The target is DNA-directed RNA polymerase subunit Rpo8, from Thermoprotei.

Target sequence: MSHLKDSVIDHVYVKSIKKSIVPKIIIADLEGSNLKISMDIHQEVFNVKEGEKLEFVLSHSLPDYKEGEDFCARGVVVGFKEDERGFRAIVSLYGFLVVIYPRDREILKDYKPTDEIYLCLKKF

Starting binder sequence: NLGDFDLSGFSKEEVADIMLKAFSKFPGDFEAQAQYIMKELGLTEKEREENGLFVADQLERLAGEATDEELAVFLIDFFMSPKKNLQ

Predicted starting complex, target first:
Amino acid sequence: MSHLKDSVIDHVYVKSIKKSIVPKIIIADLEGSNLKISMDIHQEVFNVKEGEKLEFVLSHSLPDYKEGEDFCARGVVVGFKEDERGFRAIVSLYGFLVVIYPRDREILKDYKPTDEIYLCLKKF
Amino acid sequence: NLGDFDLSGFSKEEVADIMLKAFSKFPGDFEAQAQYIMKELGLTEKEREENGLFVADQLERLAGEATDEELAVFLIDFFMSPKKNLQ
Repeated sequence: MSHLKDSVIDHVYVKSIKKSIVPKIIIADLEGSNLKISMDIHQEVFNVKEGEKLEFVLSHSLPDYKEGEDFCARGVVVGFKEDERGFRAIVSLYGFLVVIYPRDREILKDYKPTDEIYLCLKKF
Repeated sequence: NLGDFDLSGFSKEEVADIMLKAFSKFPGDFEAQAQYIMKELGLTEKEREENGLFVADQLERLAGEATDEELAVFLIDFFMSPKKNLQ
């Protein structure tokens, strides 16, 4: 419980889905009030639909989740980039790419390159 | 099956060195880089067939954007991290 005090949480919706060149993998764009996220998802692991509402959680500790319903994965912060596309974090979930665009860089202030993390998409 | 490997014989430094050699040997050829990396890591032909497109795609998507150090972190996460997708 004390392990979630640095968690980044946002309620997001699936804005769009496109297919990757890799079979069974989609690239989902998620949007919430604090974050925009581009996220690779294996369709056999977790299904999402356009317009679906989810809770996004990024944490150094494993959040609570509902087995068989929610998606959670362990991963790593790869790095941060800033250019005309904006400030963004690059995250890997066992090689699956996640790009997180916070509205304010302070949202990700507790995260650094090489940090081990958990990332969840929770049904609500 | 993506990401299902036993690489207990390699250190993170060895994986990064193999990656850098692949970049040097096959500049701009992401498929060749992917196959070289997986072969040097001892992956079987079946494993290389199952994972090759994915690894090549990740290298291509991060090319020109990520530093060599960041790419190493990404690939080490794919090849060496304990496999745990939590459902």

Every structure and every change in binding here was computed, not measured.

## Round 1: position 61

The first mutation was R to V at position 61, in the binder's third helix, where arginine made a salt bridge with target D40. With this change, predicted binding was far poorer than for the starting design, which remained the reference. V61 only grazed target L97. A short, uncharged side chain cannot replace that salt bridge, which probably explains the drop.

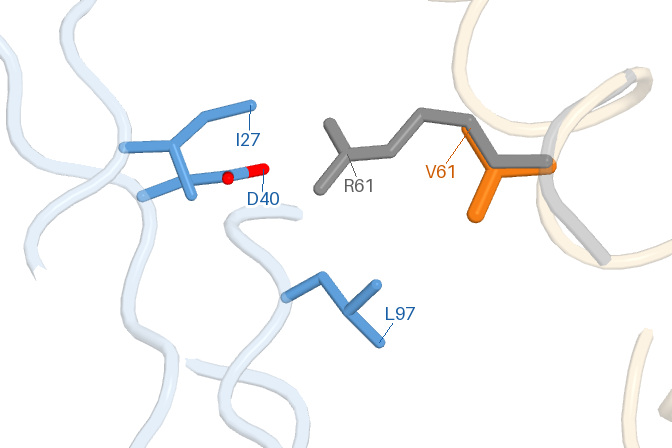
R to V at position 61 near target I27, D40 and L97, with the old side chain gray, the new one orange and target residues blue. Only one of the repeated predictions is pictured each time, with dashes for its possible hydrogen bonds; the text goes by what most predictions agree on, which may be fewer bonds.

## Round 2: position 54

Next came F to I at position 54, whose ring lay against target V22, I25, G95 and F96. Per the model, binding moved sharply downward, and the mutation was dropped. No reliable pose emerged, so the new contacts were unknown. Plausibly, the smaller, branched isoleucine could not cover this hydrophobic patch as a flat ring did.

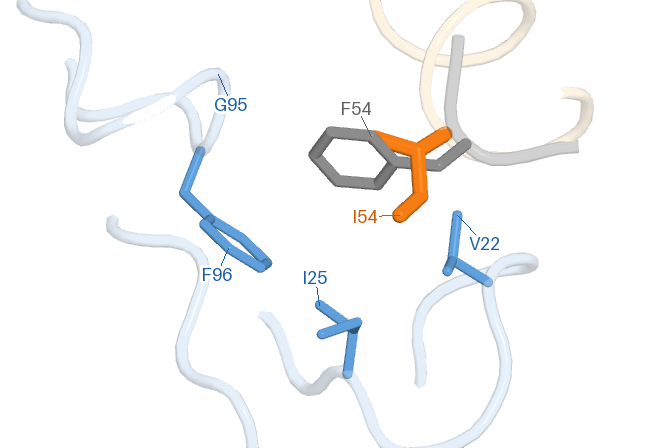
F to I at position 54, with target V22, I25, G95 and F96.

## Round 3: position 70

This round tried E to M at position 70, in the fourth helix. The glutamate rested on target V78 and paired with target K81. It seemed to leave predicted affinity about where it was, so the reference stood. M70 touched target V78 and G79, and that packing may have offset the lost salt bridge.

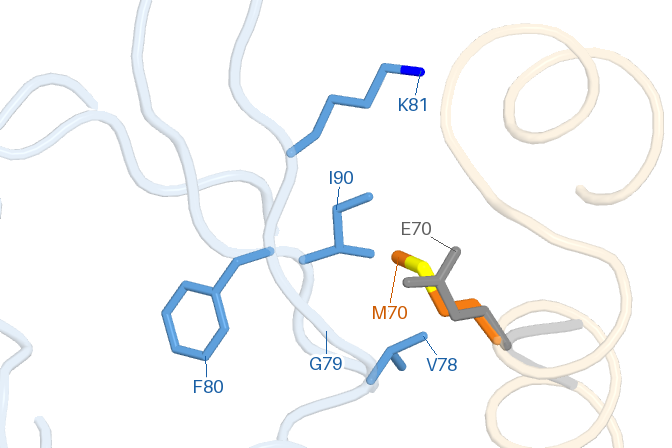
E to M at position 70, with target V78, G79, F80, K81 and I90.

## Round 4: positions 70, 84 and 86

Three mutations went in together: E to Q at position 70, K to E at position 84 and L to Q at position 86. E70 contacted target V78 and K81. In the binder's tail, K84 leaned on target Y94 and hydrogen-bonded to it through the backbone, while L86 sat among target L62, Y65, C72 and Y118.

With all three in the binder, predicted affinity fell steeply, and none was kept. Q70 touched target V78 and G79, E84 had no lasting contact, and Q86 had left its pocket for target Y94. A polar amide likely suited that hydrophobic pocket poorly, but no mutation could be blamed individually.

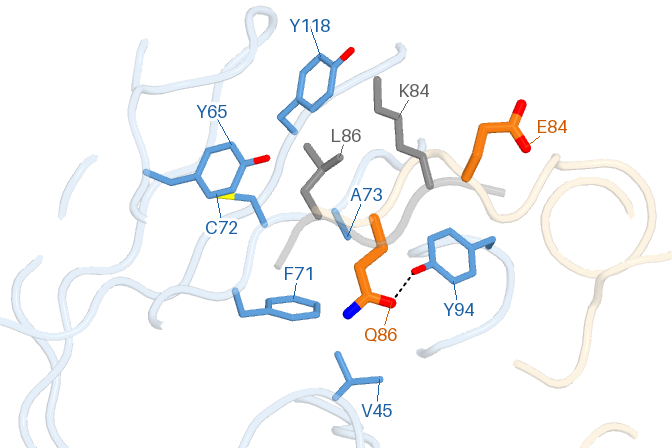
L to Q at position 86 and K to E at position 84, with target residues including Y65, C72, Y94 and Y118.

## Round 5: position 77

D to T at position 77 was evaluated next. This fourth-helix aspartate lay against target V76 and S92, hydrogen-bonding to S92 and the backbone of Y94 and G95. The variant was predicted to bind more weakly than the reference and was set aside. T77 kept the S92 bond but lost both bonds to the backbone. Threonine probably could not stand in for a carboxylate accepting several hydrogen bonds at once.

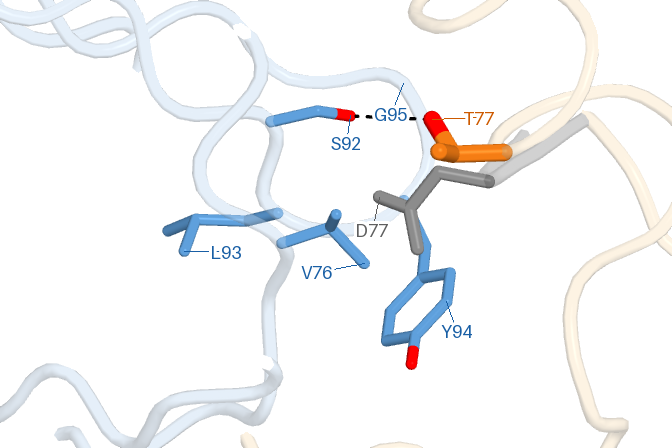
D to T at position 77, with target V76, S92, L93, Y94 and G95.

## Round 6: position 53

The mutation was L to F at position 53, a third-helix residue resting on target I21 and V22. With it, binding was expected to be poorer, so leucine stayed. F53 touched the same two residues, and the contacts offered no clear explanation. The bulkier ring may simply have fitted this loop less comfortably.

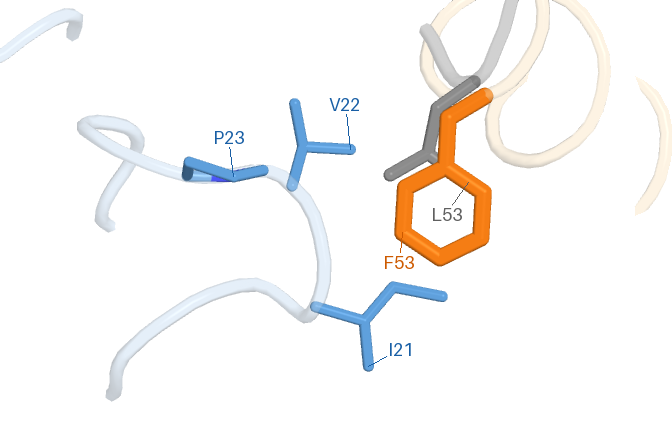
L to F at position 53, with target I21, V22 and P23.

## Round 7: position 66

Here it was A to Q at position 66, in the loop between the third and fourth helices, where alanine just brushed target K81. Per the model, binding moved downward, and the reference was unchanged. Q66 skimmed target V78, G79, F80, K81 and I90 without settling on any, while binder V73 lost contact with target V78. The longer side chain may have crowded this spot.

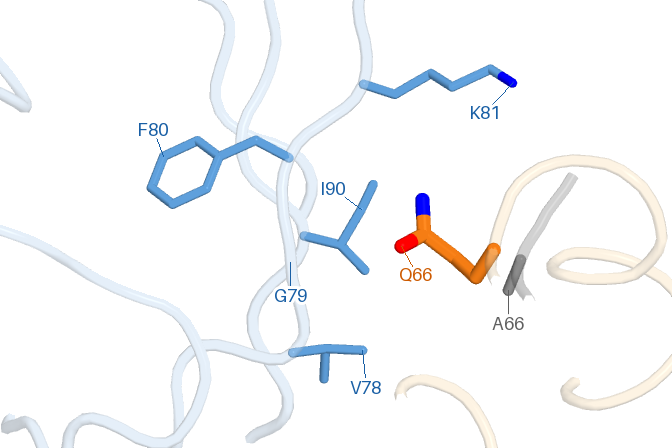
A to Q at position 66, with target V78, G79, F80, K81 and I90.

## Round 8: position 65

In the same loop came E to M at position 65. The glutamate formed salt bridges with target R85 and R88, and its backbone hydrogen-bonded to target K81. The swap appeared to leave predicted affinity level and was not adopted. M65 kept the backbone bond and lay against target I90, suggesting that the salt bridges were dispensable.

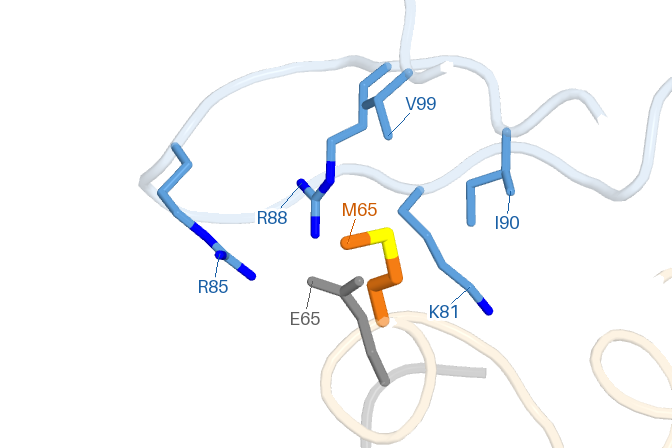
E to M at position 65, with target K81, R85, R88, I90 and V99.

## Round 9: position 86

This round tested L to Y at position 86. Leucine occupied the pocket of target L62, Y65, C72 and Y118, with a backbone-to-backbone hydrogen bond to C72. When tyrosine went in, predicted affinity rose, and this design became the reference. Y86 kept all the same partners, so the gain perhaps came from a larger ring filling the partly aromatic pocket more fully.

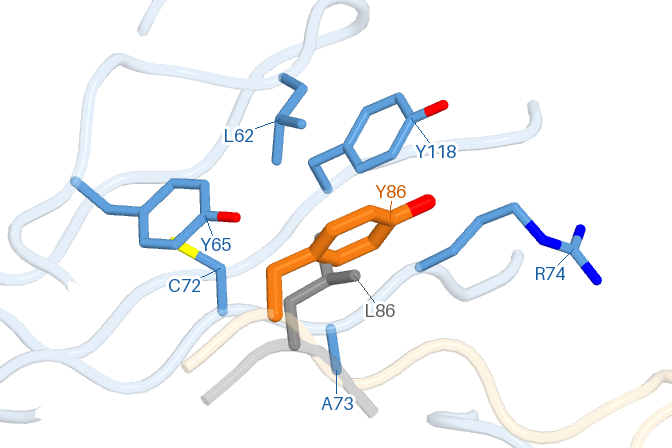
L to Y at position 86, with target residues including L62, Y65, C72 and Y118.

## Round 10: position 57

D to N at position 57 was evaluated on the new reference, where this third-helix aspartate touched target I21. The variant was computed to bind more strongly and took over as the reference. N57 contacted target I21 and V22, binder Q58 gained a hydrogen bond to target D40, and binder L62 reached target L97. A neutral amide probably sat more easily than a negative charge beside a hydrophobic loop and the acidic D40.

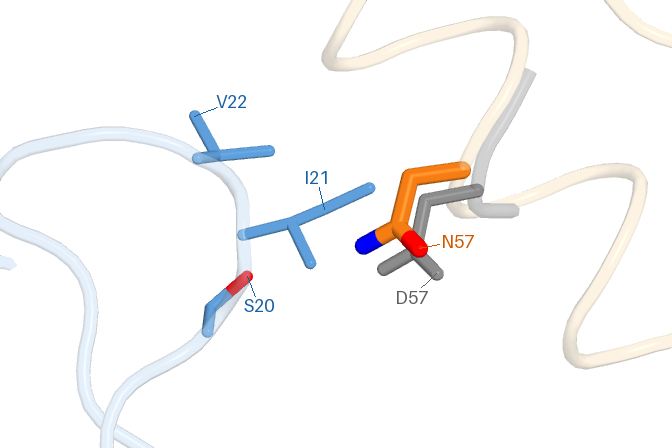
D to N at position 57, with target S20, I21 and V22.

## Round 11: position 85

Next was N to F at position 85, a tail residue in glancing contact with target F71, C72, A73 and Y94. With this mutation, binding was predicted to be much poorer, and it was not kept. F85 found no stable partner, and binder L62 lost target L97. In this sequence the tail apparently did not seat the ring, though the contacts did not show why.

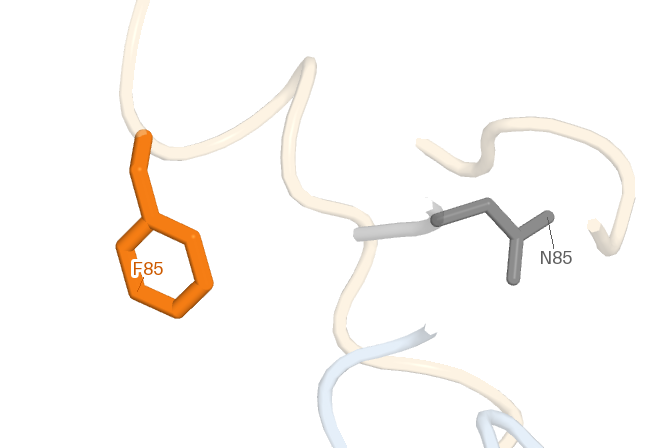
N to F at position 85, with the old binder laid onto the new pose and no target residue close enough to draw.

## Round 12: position 83

Nearby came K to I at position 83, where lysine lay against target Y94. Per the model, binding moved a long way downward, so the reference held. I83 made no persistent contact, and binder V73 lost target V78. The tail may have rearranged, but these changes hardly explained so large a drop.

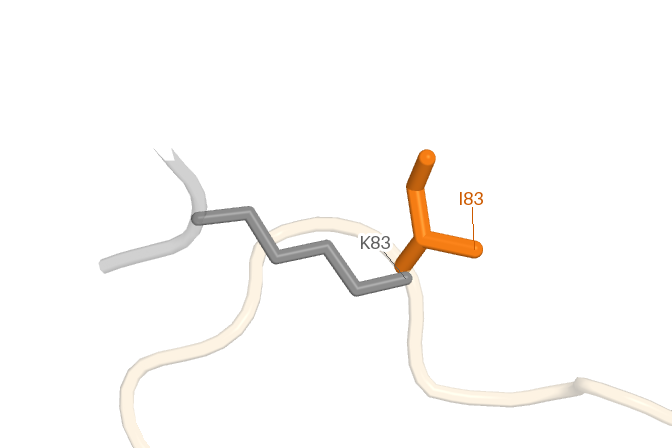
K to I at position 83, with the old binder laid onto the new pose and no target residue near enough to show.

## Round 13: positions 65, 70 and 82

This round combined E to V at position 65, E to T at position 70 and P to L at position 82. E65 contacted target K81, R85, R88 and I90, E70 contacted target V78 and K81, and P82 rested on target R74.

The set seemed to leave predicted affinity far lower and was discarded. The pose shifted: V65 met target R88 and V99, T70 met target V78, G79 and I90, and L82 had no regular partner. Losing two acids and a stiffening proline together may have unsettled the binder, but their effects could not be separated.

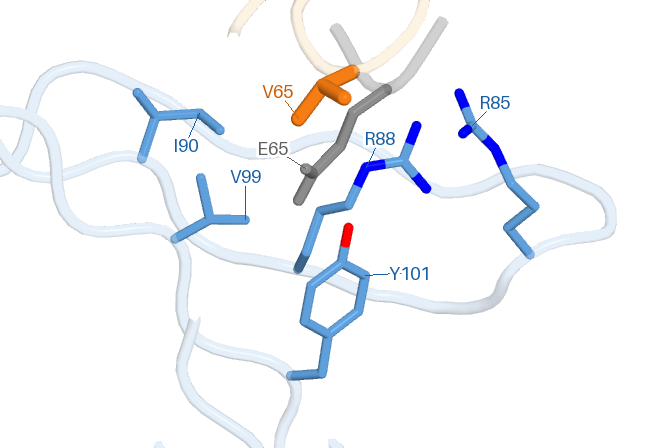
E to V at position 65, with the old binder laid onto the new pose, near target R85, R88, I90, V99 and Y101.

## Round 14: position 21

The mutation was K to E at position 21, a first-helix residue with no consistent target contact. When it went in, predicted affinity held, and the reference stayed. E21 also stayed clear of the target, presumably why reversing the charge mattered little.

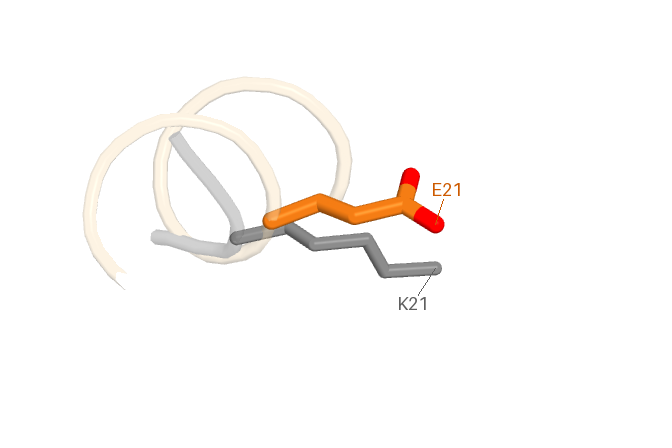
K to E at position 21, with no target residue close enough to draw.

## Round 15: position 53

L to Q at position 53 was evaluated, replacing the leucine against target I21 and V22. This binder was predicted to bind about as strongly as the reference and was not carried forward. Q53 still touched target V22 and hydrogen-bonded to the backbone of target I21, which may have compensated for lost hydrophobic contact.

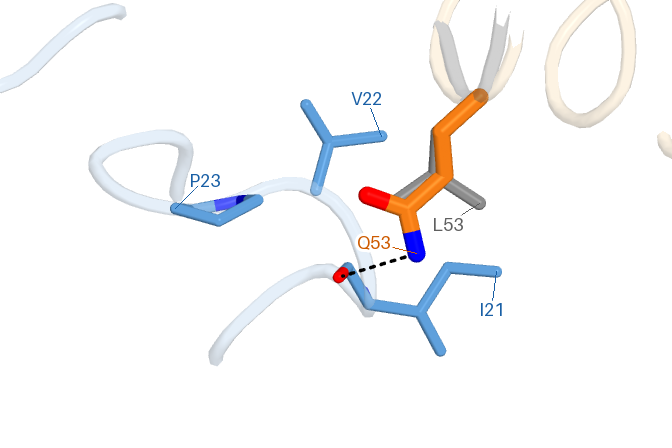
L to Q at position 53, with target I21, V22 and P23.

## Round 16: positions 19, 83 and 85

The mutations were M to I at position 19, K to I at position 83 and N to F at position 85. M19, in the first helix, had no regular target contact. K83 lay on target Y94, and N85 grazed target F71, C72, A73 and Y94.

With all three made, binding was expected to be better, and this became the reference. I19 remained off the interface, I83 rested on target Y94, and F85 settled against target V45, F71, A73 and Y94. Binder D77 also gained a salt bridge with target R74. Each tail mutation alone had sharply lowered predicted binding, so the two may have needed each other to seat the tail. An indirect contribution from I19 could not be excluded.

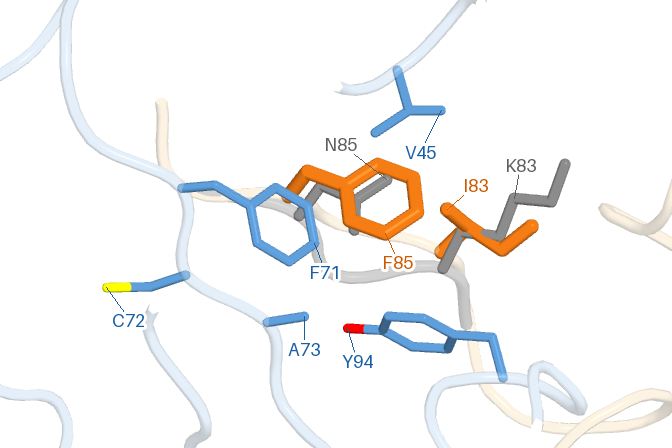
N to F at position 85 and K to I at position 83, with target V45, F71, C72, A73 and Y94.

## Round 17: position 65

Next came E to A at position 65. The glutamate paired with target R88, touched target I90 and bonded to target K81 through its backbone. Per the model, binding moved neither up nor down appreciably, so E65 stayed. A65 only brushed target K81 and I90. As in round 8, the charge here appeared to add little.

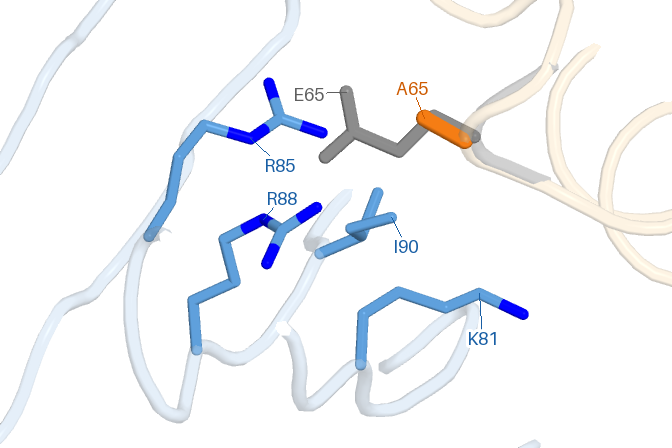
E to A at position 65, with target K81, R85, R88 and I90.

## Round 18: position 86

This round tried Y to L at position 86, where tyrosine sat among target L62, Y65, C72 and Y118. The reversion appeared to leave predicted affinity lower and was not kept. L86 retained the backbone bond to target C72 but no longer reached target Y65, and binder D77 lost its salt bridge with target R74. This supported the idea that the ring filled the pocket better.

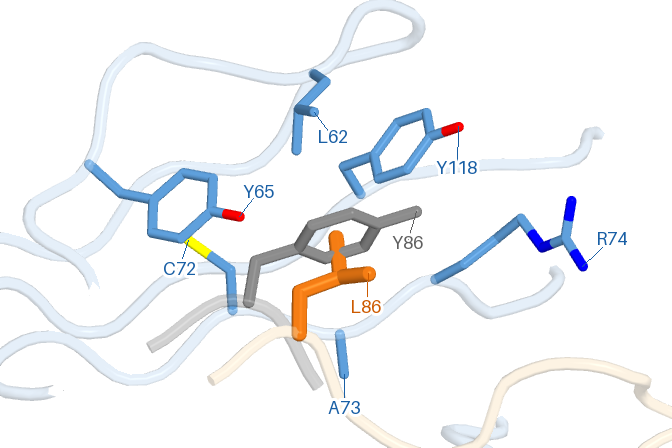
Y to L at position 86, with target residues including L62, Y65, C72 and Y118.

## What the predictions favored

The best design came from round 16 and carried I19, N57, I83, F85 and Y86. It was predicted to bind far better than the start, with a confidently modelled interface.

Final binder sequence: NLGDFDLSGFSKEEVADIILKAFSKFPGDFEAQAQYIMKELGLTEKEREENGLFVANQLERLAGEATDEELAVFLIDFFMSPIKFYQ

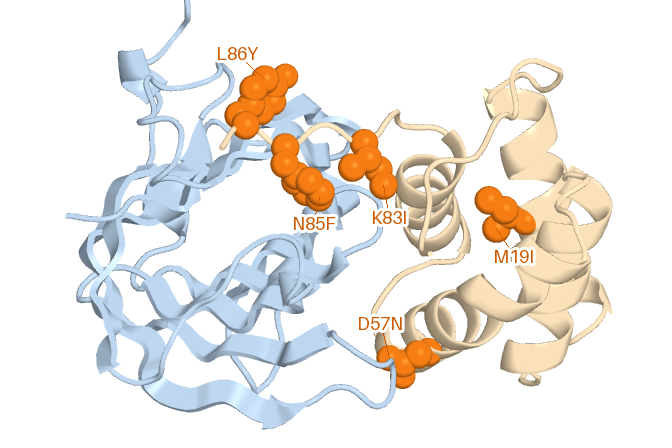
The final complex, with the target pale blue, the binder pale orange and side chains that differ from the start as orange spheres.

On the binder's helices, the predictions favored an aromatic ring at 54 against target V22, I25, G95 and F96, a neutral amide at 57, arginine at 61 to pair with target D40, and aspartate at 77 to bond with target S92 and the Y94 backbone. Binder F74 and F78 added packing around target G95 but were never varied.

In the tail, they favored tyrosine over leucine at 86, in the pocket of target L62, Y65, C72 and Y118. Hydrophobic I83 and F85 near target Y94 were favored only as a set with I19.

Positions 21, 65 and 70 tolerated the single changes tried, and 53 accepted glutamine. The predictions argued against small branched residues at 54, 61 or 77, extra bulk at 53 or 66, either I83 or F85 alone, and the combined changes of rounds 4 and 13.